# Design review of a nanobody against the quinol monooxygenase YgiN

The target is YgiN, a bacterial quinol monooxygenase, and the binder is a nanobody (VHH).

Target sequence: MIIVSGHLRVHPHDRDRFLELSRPAVSAARTTAGSHDFAVSADPVDDDRVNIYERWADRDTLEAFRGDGPSDDIAALIANAEIQEFTTVPSDARG

Starting nanobody: QVKLEESGGGSVQAGGSLRLSCAASGHIDGYYLMGWFRQVPGKEREGVARIRVGKDTTWYADSVRDRFTISQDNAKNTVYLQMNSLKLEDTAIYYCTLTNFRRSSNNYITFVWGQGTQVTVSS

The site runs from a target helix bearing R59, E63 and R66, through a loop at D68 to S71 and a short helix at D72 to L77, and on through I78 into a strand spanning A79 to E85. All structures and outcomes here come from computer prediction, and real binding may differ.

Residues are numbered sequentially along each chain, not by an antibody scheme. Each variant is compared with the reference, the best design up to that point.

## 1. N106D

In the starting nanobody, N106 of CDR3 only grazes target R59, I83, Q84 and E85. With aspartate in its place, predicted binding is essentially unchanged, and the mutation is not kept. The new carboxylate lies near the like charge of target E85, but the position is probably too peripheral for that to matter much.

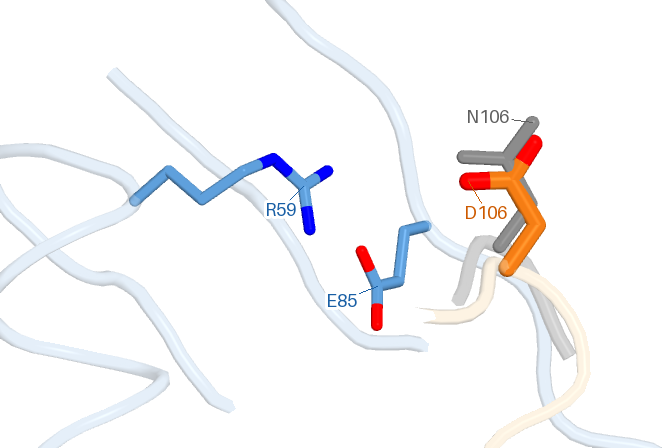
N106D is shown with the old side chain in gray, the new one in orange, and target R59 and E85 in blue. Only one of the repeated predictions is pictured each time, with dashes for its possible hydrogen bonds; the text goes by what most predictions agree on, which may be fewer bonds.

## 2. T99L

T99, in CDR3, has no consistent contact with the target. The leucine variant is predicted to bind far better and becomes the reference. L99 rests against target A75 and I78, which suggests that the longer, nonpolar side chain fills a hydrophobic space that threonine cannot reach. Nearby, binder Y31 and W59 settle against target D72, while Y31 gives up a hydrogen bond to the backbone of target P70.

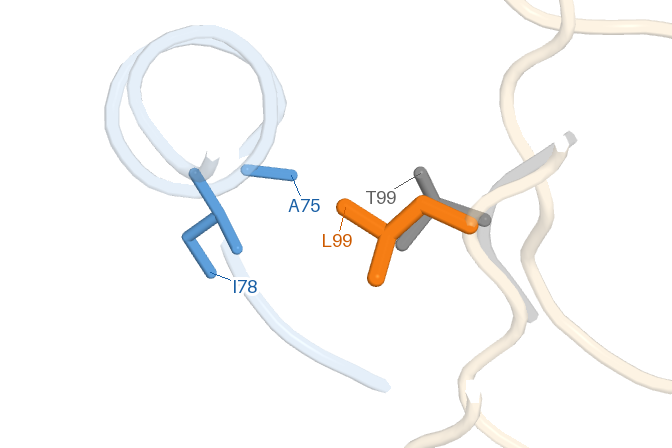
T99L is shown with target A75 and I78.

## 3. F111S

The ring of F111, in CDR3, lies across target I78, A79 and N80 at the start of the strand. Serine here reduces predicted binding. It forms a hydrogen bond to target N80 but loses the ring's packing, and the polar contact apparently cannot make up for the uncovered surface.

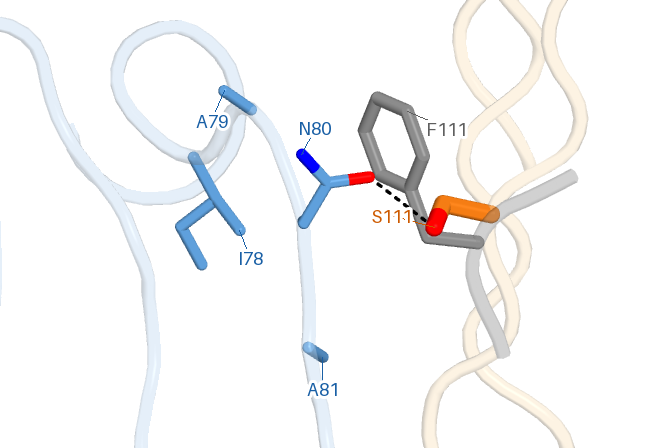
F111S is shown with target I78, A79, N80 and A81.

## 4. F111E

Glutamate now replaces the same phenylalanine over target I78 to N80. Predicted binding is much weaker, so F111 stays. E111 touches and hydrogen-bonds to target N80 but, like serine, loses I78 and A79. Placing a charge beside these nonpolar residues may add to the cost.

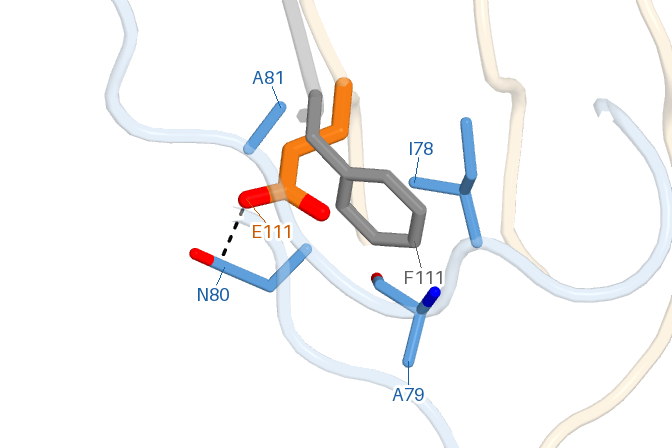
F111E appears beside target I78 to A81.

## 5. F101I

In the reference, F101 of CDR3 contacts target P70 and I78. The isoleucine variant is predicted to bind worse and is set aside. I101 keeps the contact with P70 but not with I78, probably because the shorter, branched side chain cannot span the gap between them.

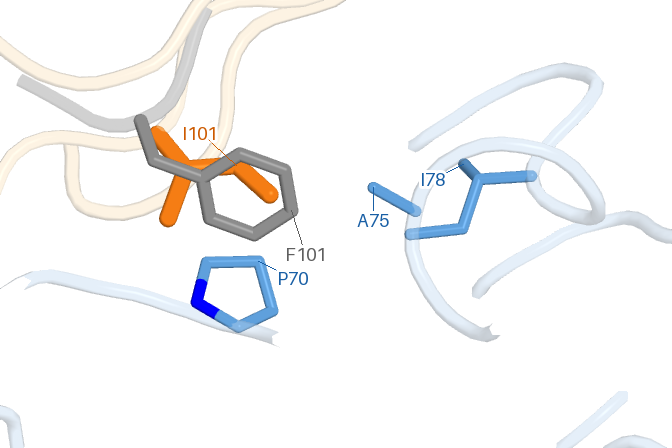
F101I is shown with target P70, A75 and I78.

## 6. L99G

This mutation replaces the leucine that sits against target A75 and I78 with glycine. Predicted binding is greatly reduced, and L99 is retained. Like the original threonine, glycine makes no lasting contact, and binder Y31 returns to its hydrogen bond with the backbone of target P70. The result supports hydrophobic filling as the role of L99, although added backbone flexibility may also contribute.

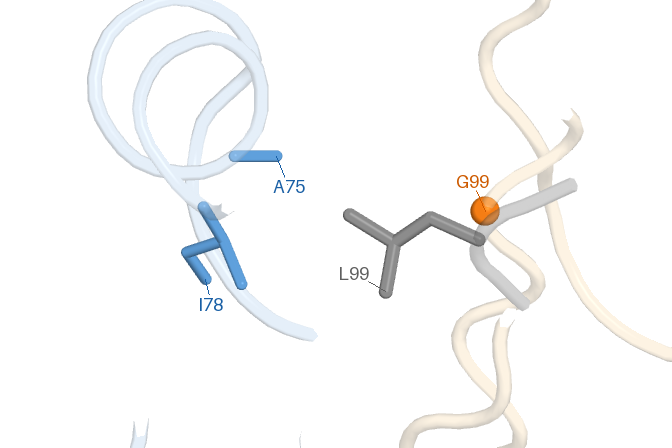
L99G appears beside target A75 and I78.

## 7. R50Y

R50, in CDR2, hydrogen-bonds to the backbone of target A76 and I78, where the short helix ends. With tyrosine, the design is predicted to bind far worse. Y50 leans on A76 but makes neither bond. Helix ends of this kind expose carbonyl oxygens, which likely suit arginine's positive charge and multiple donors better than a phenol.

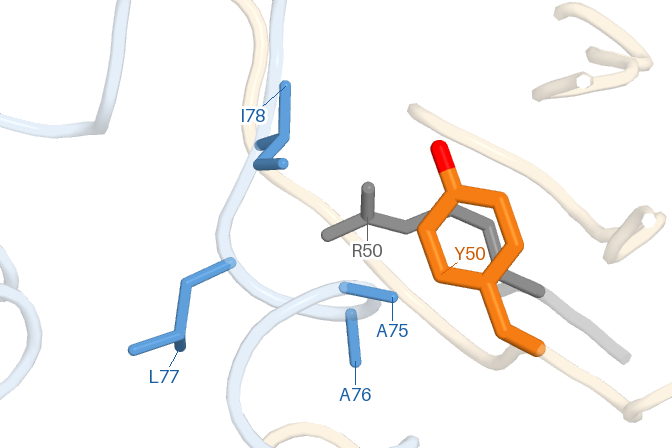
R50Y is shown with target A75, A76, L77 and I78.

## 8. Y31I

Y31, in CDR1, lies against target P70, D72 and A75 and hydrogen-bonds to D72. Changing it to isoleucine weakens predicted binding. I31 touches target D68 instead and loses the tyrosine's contacts. Hydrophobic character alone seems insufficient without the ring's reach and its hydroxyl.

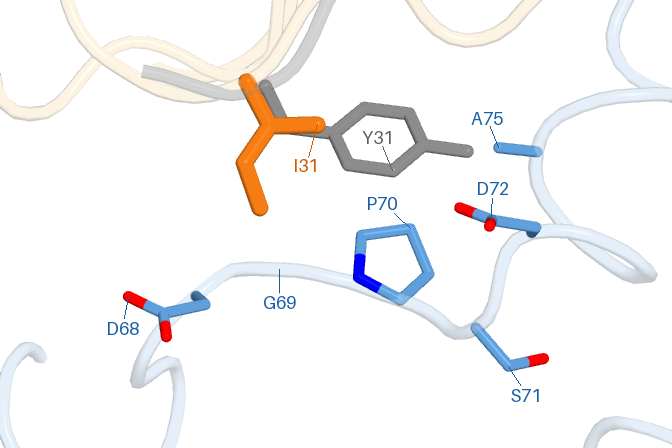
Y31I is shown with target D68 to D72 and A75.

## 9. Y31N

Asparagine takes the place of the same tyrosine, whose partners are target P70, D72 and A75. This variant is predicted to bind much worse, and Y31 remains. N31 hydrogen-bonds to the backbone of target D68, and binder W59 loses contact with target D72. Neither smaller residue, polar or nonpolar, holds the original patch, which points to a need for a long aromatic side chain.

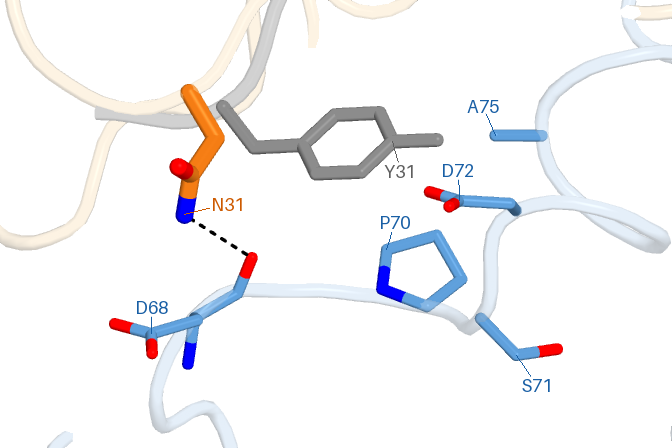
Y31N appears with target D68, P70, S71, D72 and A75.

## 10. Y108N

Y108, in CDR3, rests on target R66. Predicted binding is reduced with asparagine, so the tyrosine is kept. N108 still touches R66 and even adds a hydrogen bond to it, so the contacts do not explain the loss. One possibility is that a broad aromatic face is a better partner for arginine than a small amide.

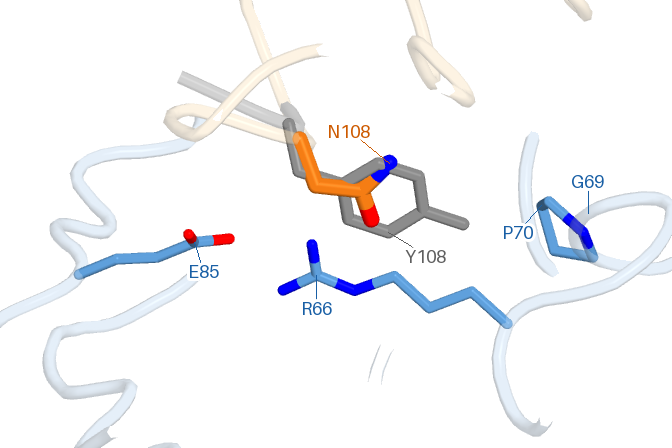
Y108N is shown with target R66, G69, P70 and E85.

## 11. R50W

Tryptophan replaces the arginine that bonds to the backbone of target A76 and I78. Predicted binding is far weaker, and R50 stays. W50 contacts A76 and keeps a hydrogen bond to its backbone, but the bond to I78 disappears, as does the contact of binder L99 with I78. Both aromatics tried here seem unable to bridge the backbone as arginine does, and the indole may also disturb neighboring packing.

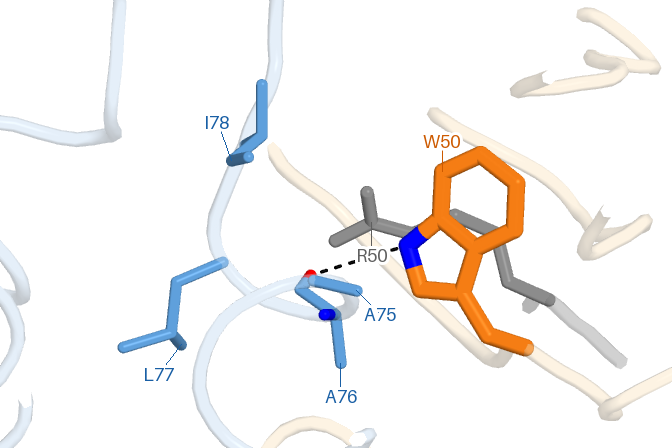
R50W appears beside target A75 to I78.

## 12. I109F

I109, in CDR3, touches target A81 on the strand. The phenylalanine variant is predicted to bind far worse and is dropped. F109 actually reaches more of the target, covering I78, A81 and I83, so the contacts alone do not account for the result. The larger ring may crowd the strand or shift how the nanobody sits.

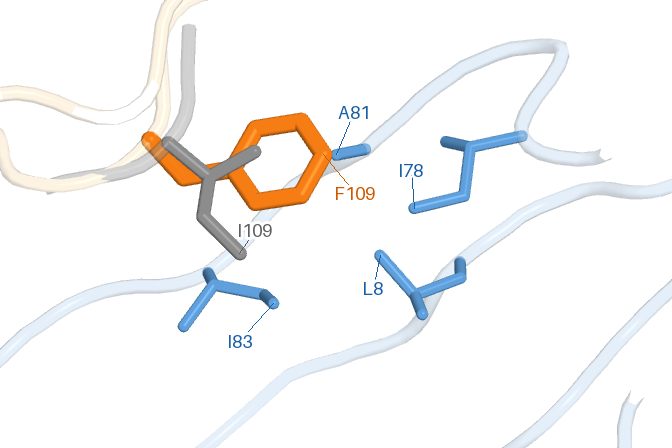
I109F is shown with target L8, I78, A81 and I83.

## 13. R52Y

R52, in CDR2, forms a salt bridge with target D72. Tyrosine at this position greatly reduces predicted binding, and the arginine is retained. Y52 lies against D72 and hydrogen-bonds to the backbone of target D68. Binder K55 and T57 take up polar contacts with D72, but binder Y31 and W59 lose packing on the short helix. The replacement salt bridge from K55 apparently cannot restore the arrangement that R52 supports.

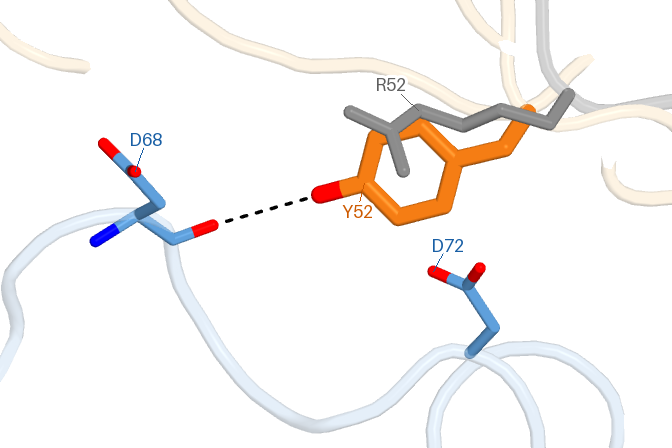
R52Y is shown with target D68 and D72.

## 14. T57R

In the reference, T57 of CDR2 makes only glancing contact with target D72. Predicted binding is improved with arginine, and T57R/T99L becomes the reference. R57 runs alongside D72 and forms a salt bridge with target D73. Its length and charge probably let it engage this neighboring acid while binder R52 stays paired with D72.

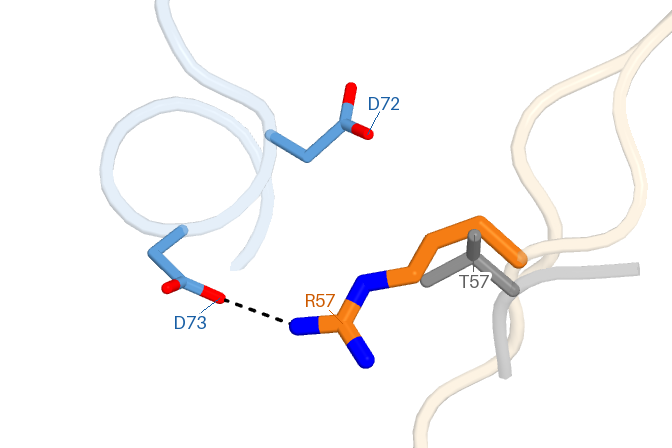
T57R is shown with target D72 and D73.

## 15. N106D

N106D is now tested in the T57R/T99L reference, where N106 has no persistent target contact. Predicted binding again stays about the same, and the mutation is not carried forward. D106 merely brushes target E85, consistent with a position at the rim of the interface.

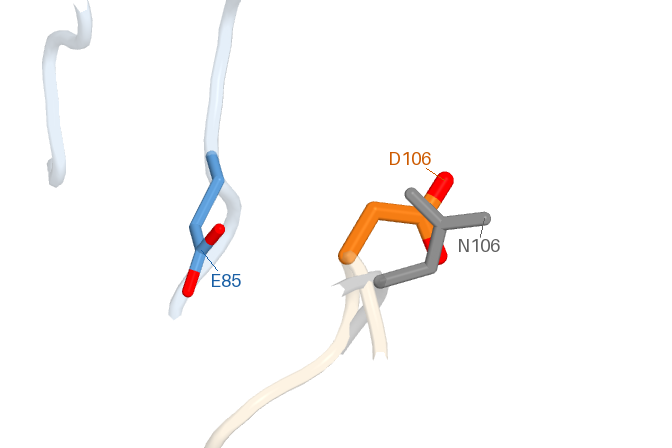
N106D appears beside target E85.

## 16. S104R

S104, in CDR3, hydrogen-bonds to target E63 in the starting design but has no stable partner in the reference. The arginine variant is predicted to bind about equally well, so the reference stands. R104 touches E63 without forming a salt bridge, which may be why the added charge brings no clear benefit.

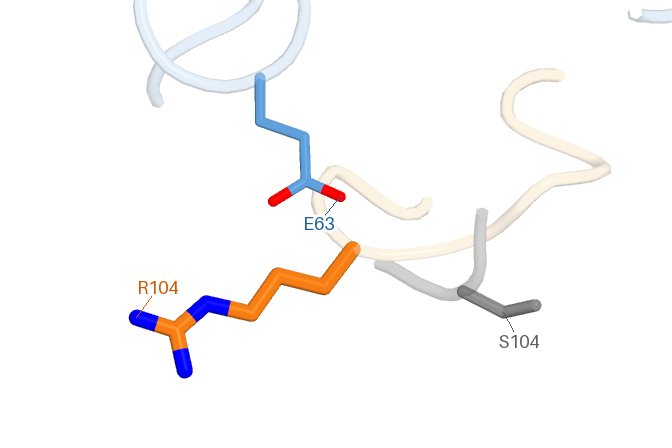
S104R is shown with target E63.

## The final design and what the target favors

The best design is T57R/T99L. It is predicted to bind far better than the starting nanobody, and its interface is modelled with confidence.

Final sequence: QVKLEESGGGSVQAGGSLRLSCAASGHIDGYYLMGWFRQVPGKEREGVARIRVGKDRTWYADSVRDRFTISQDNAKNTVYLQMNSLKLEDTAIYYCTLLNFRRSSNNYITFVWGQGTQVTVSS

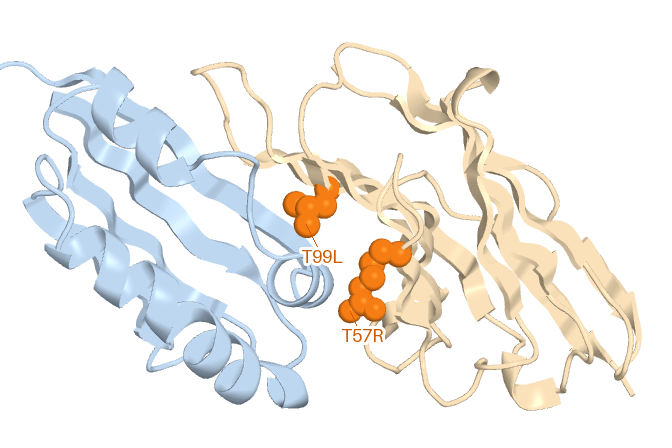
The final complex is shown with the target in pale blue, the binder in pale orange, and the T57R and T99L side chains as orange spheres.

The predictions favor a binder that covers the target's nonpolar surface from P70 to A81 with well-fitted hydrophobic side chains. In CDR3, that means leucine at 99 against target A75 and I78, phenylalanine at 101 on target P70, and phenylalanine at 111 along the strand. Tyrosine is preferred at binder position 31, where it both packs and hydrogen-bonds, and at 108, against target R66. Binder L33, F37 and W59 also contact the site, but remain untested.

They also favor arginines in CDR2, each with a defined partner: R50 for the backbone of target A76 and I78, R52 for target D72, and R57 for target D73. The charges tried at peripheral binder positions 104 and 106 make little predicted difference. The changes to avoid, as modelled, are aromatics at 50 or 52, smaller side chains at 31, 99, 101 or 108, polar or acidic residues at 111, and a bulky ring at 109.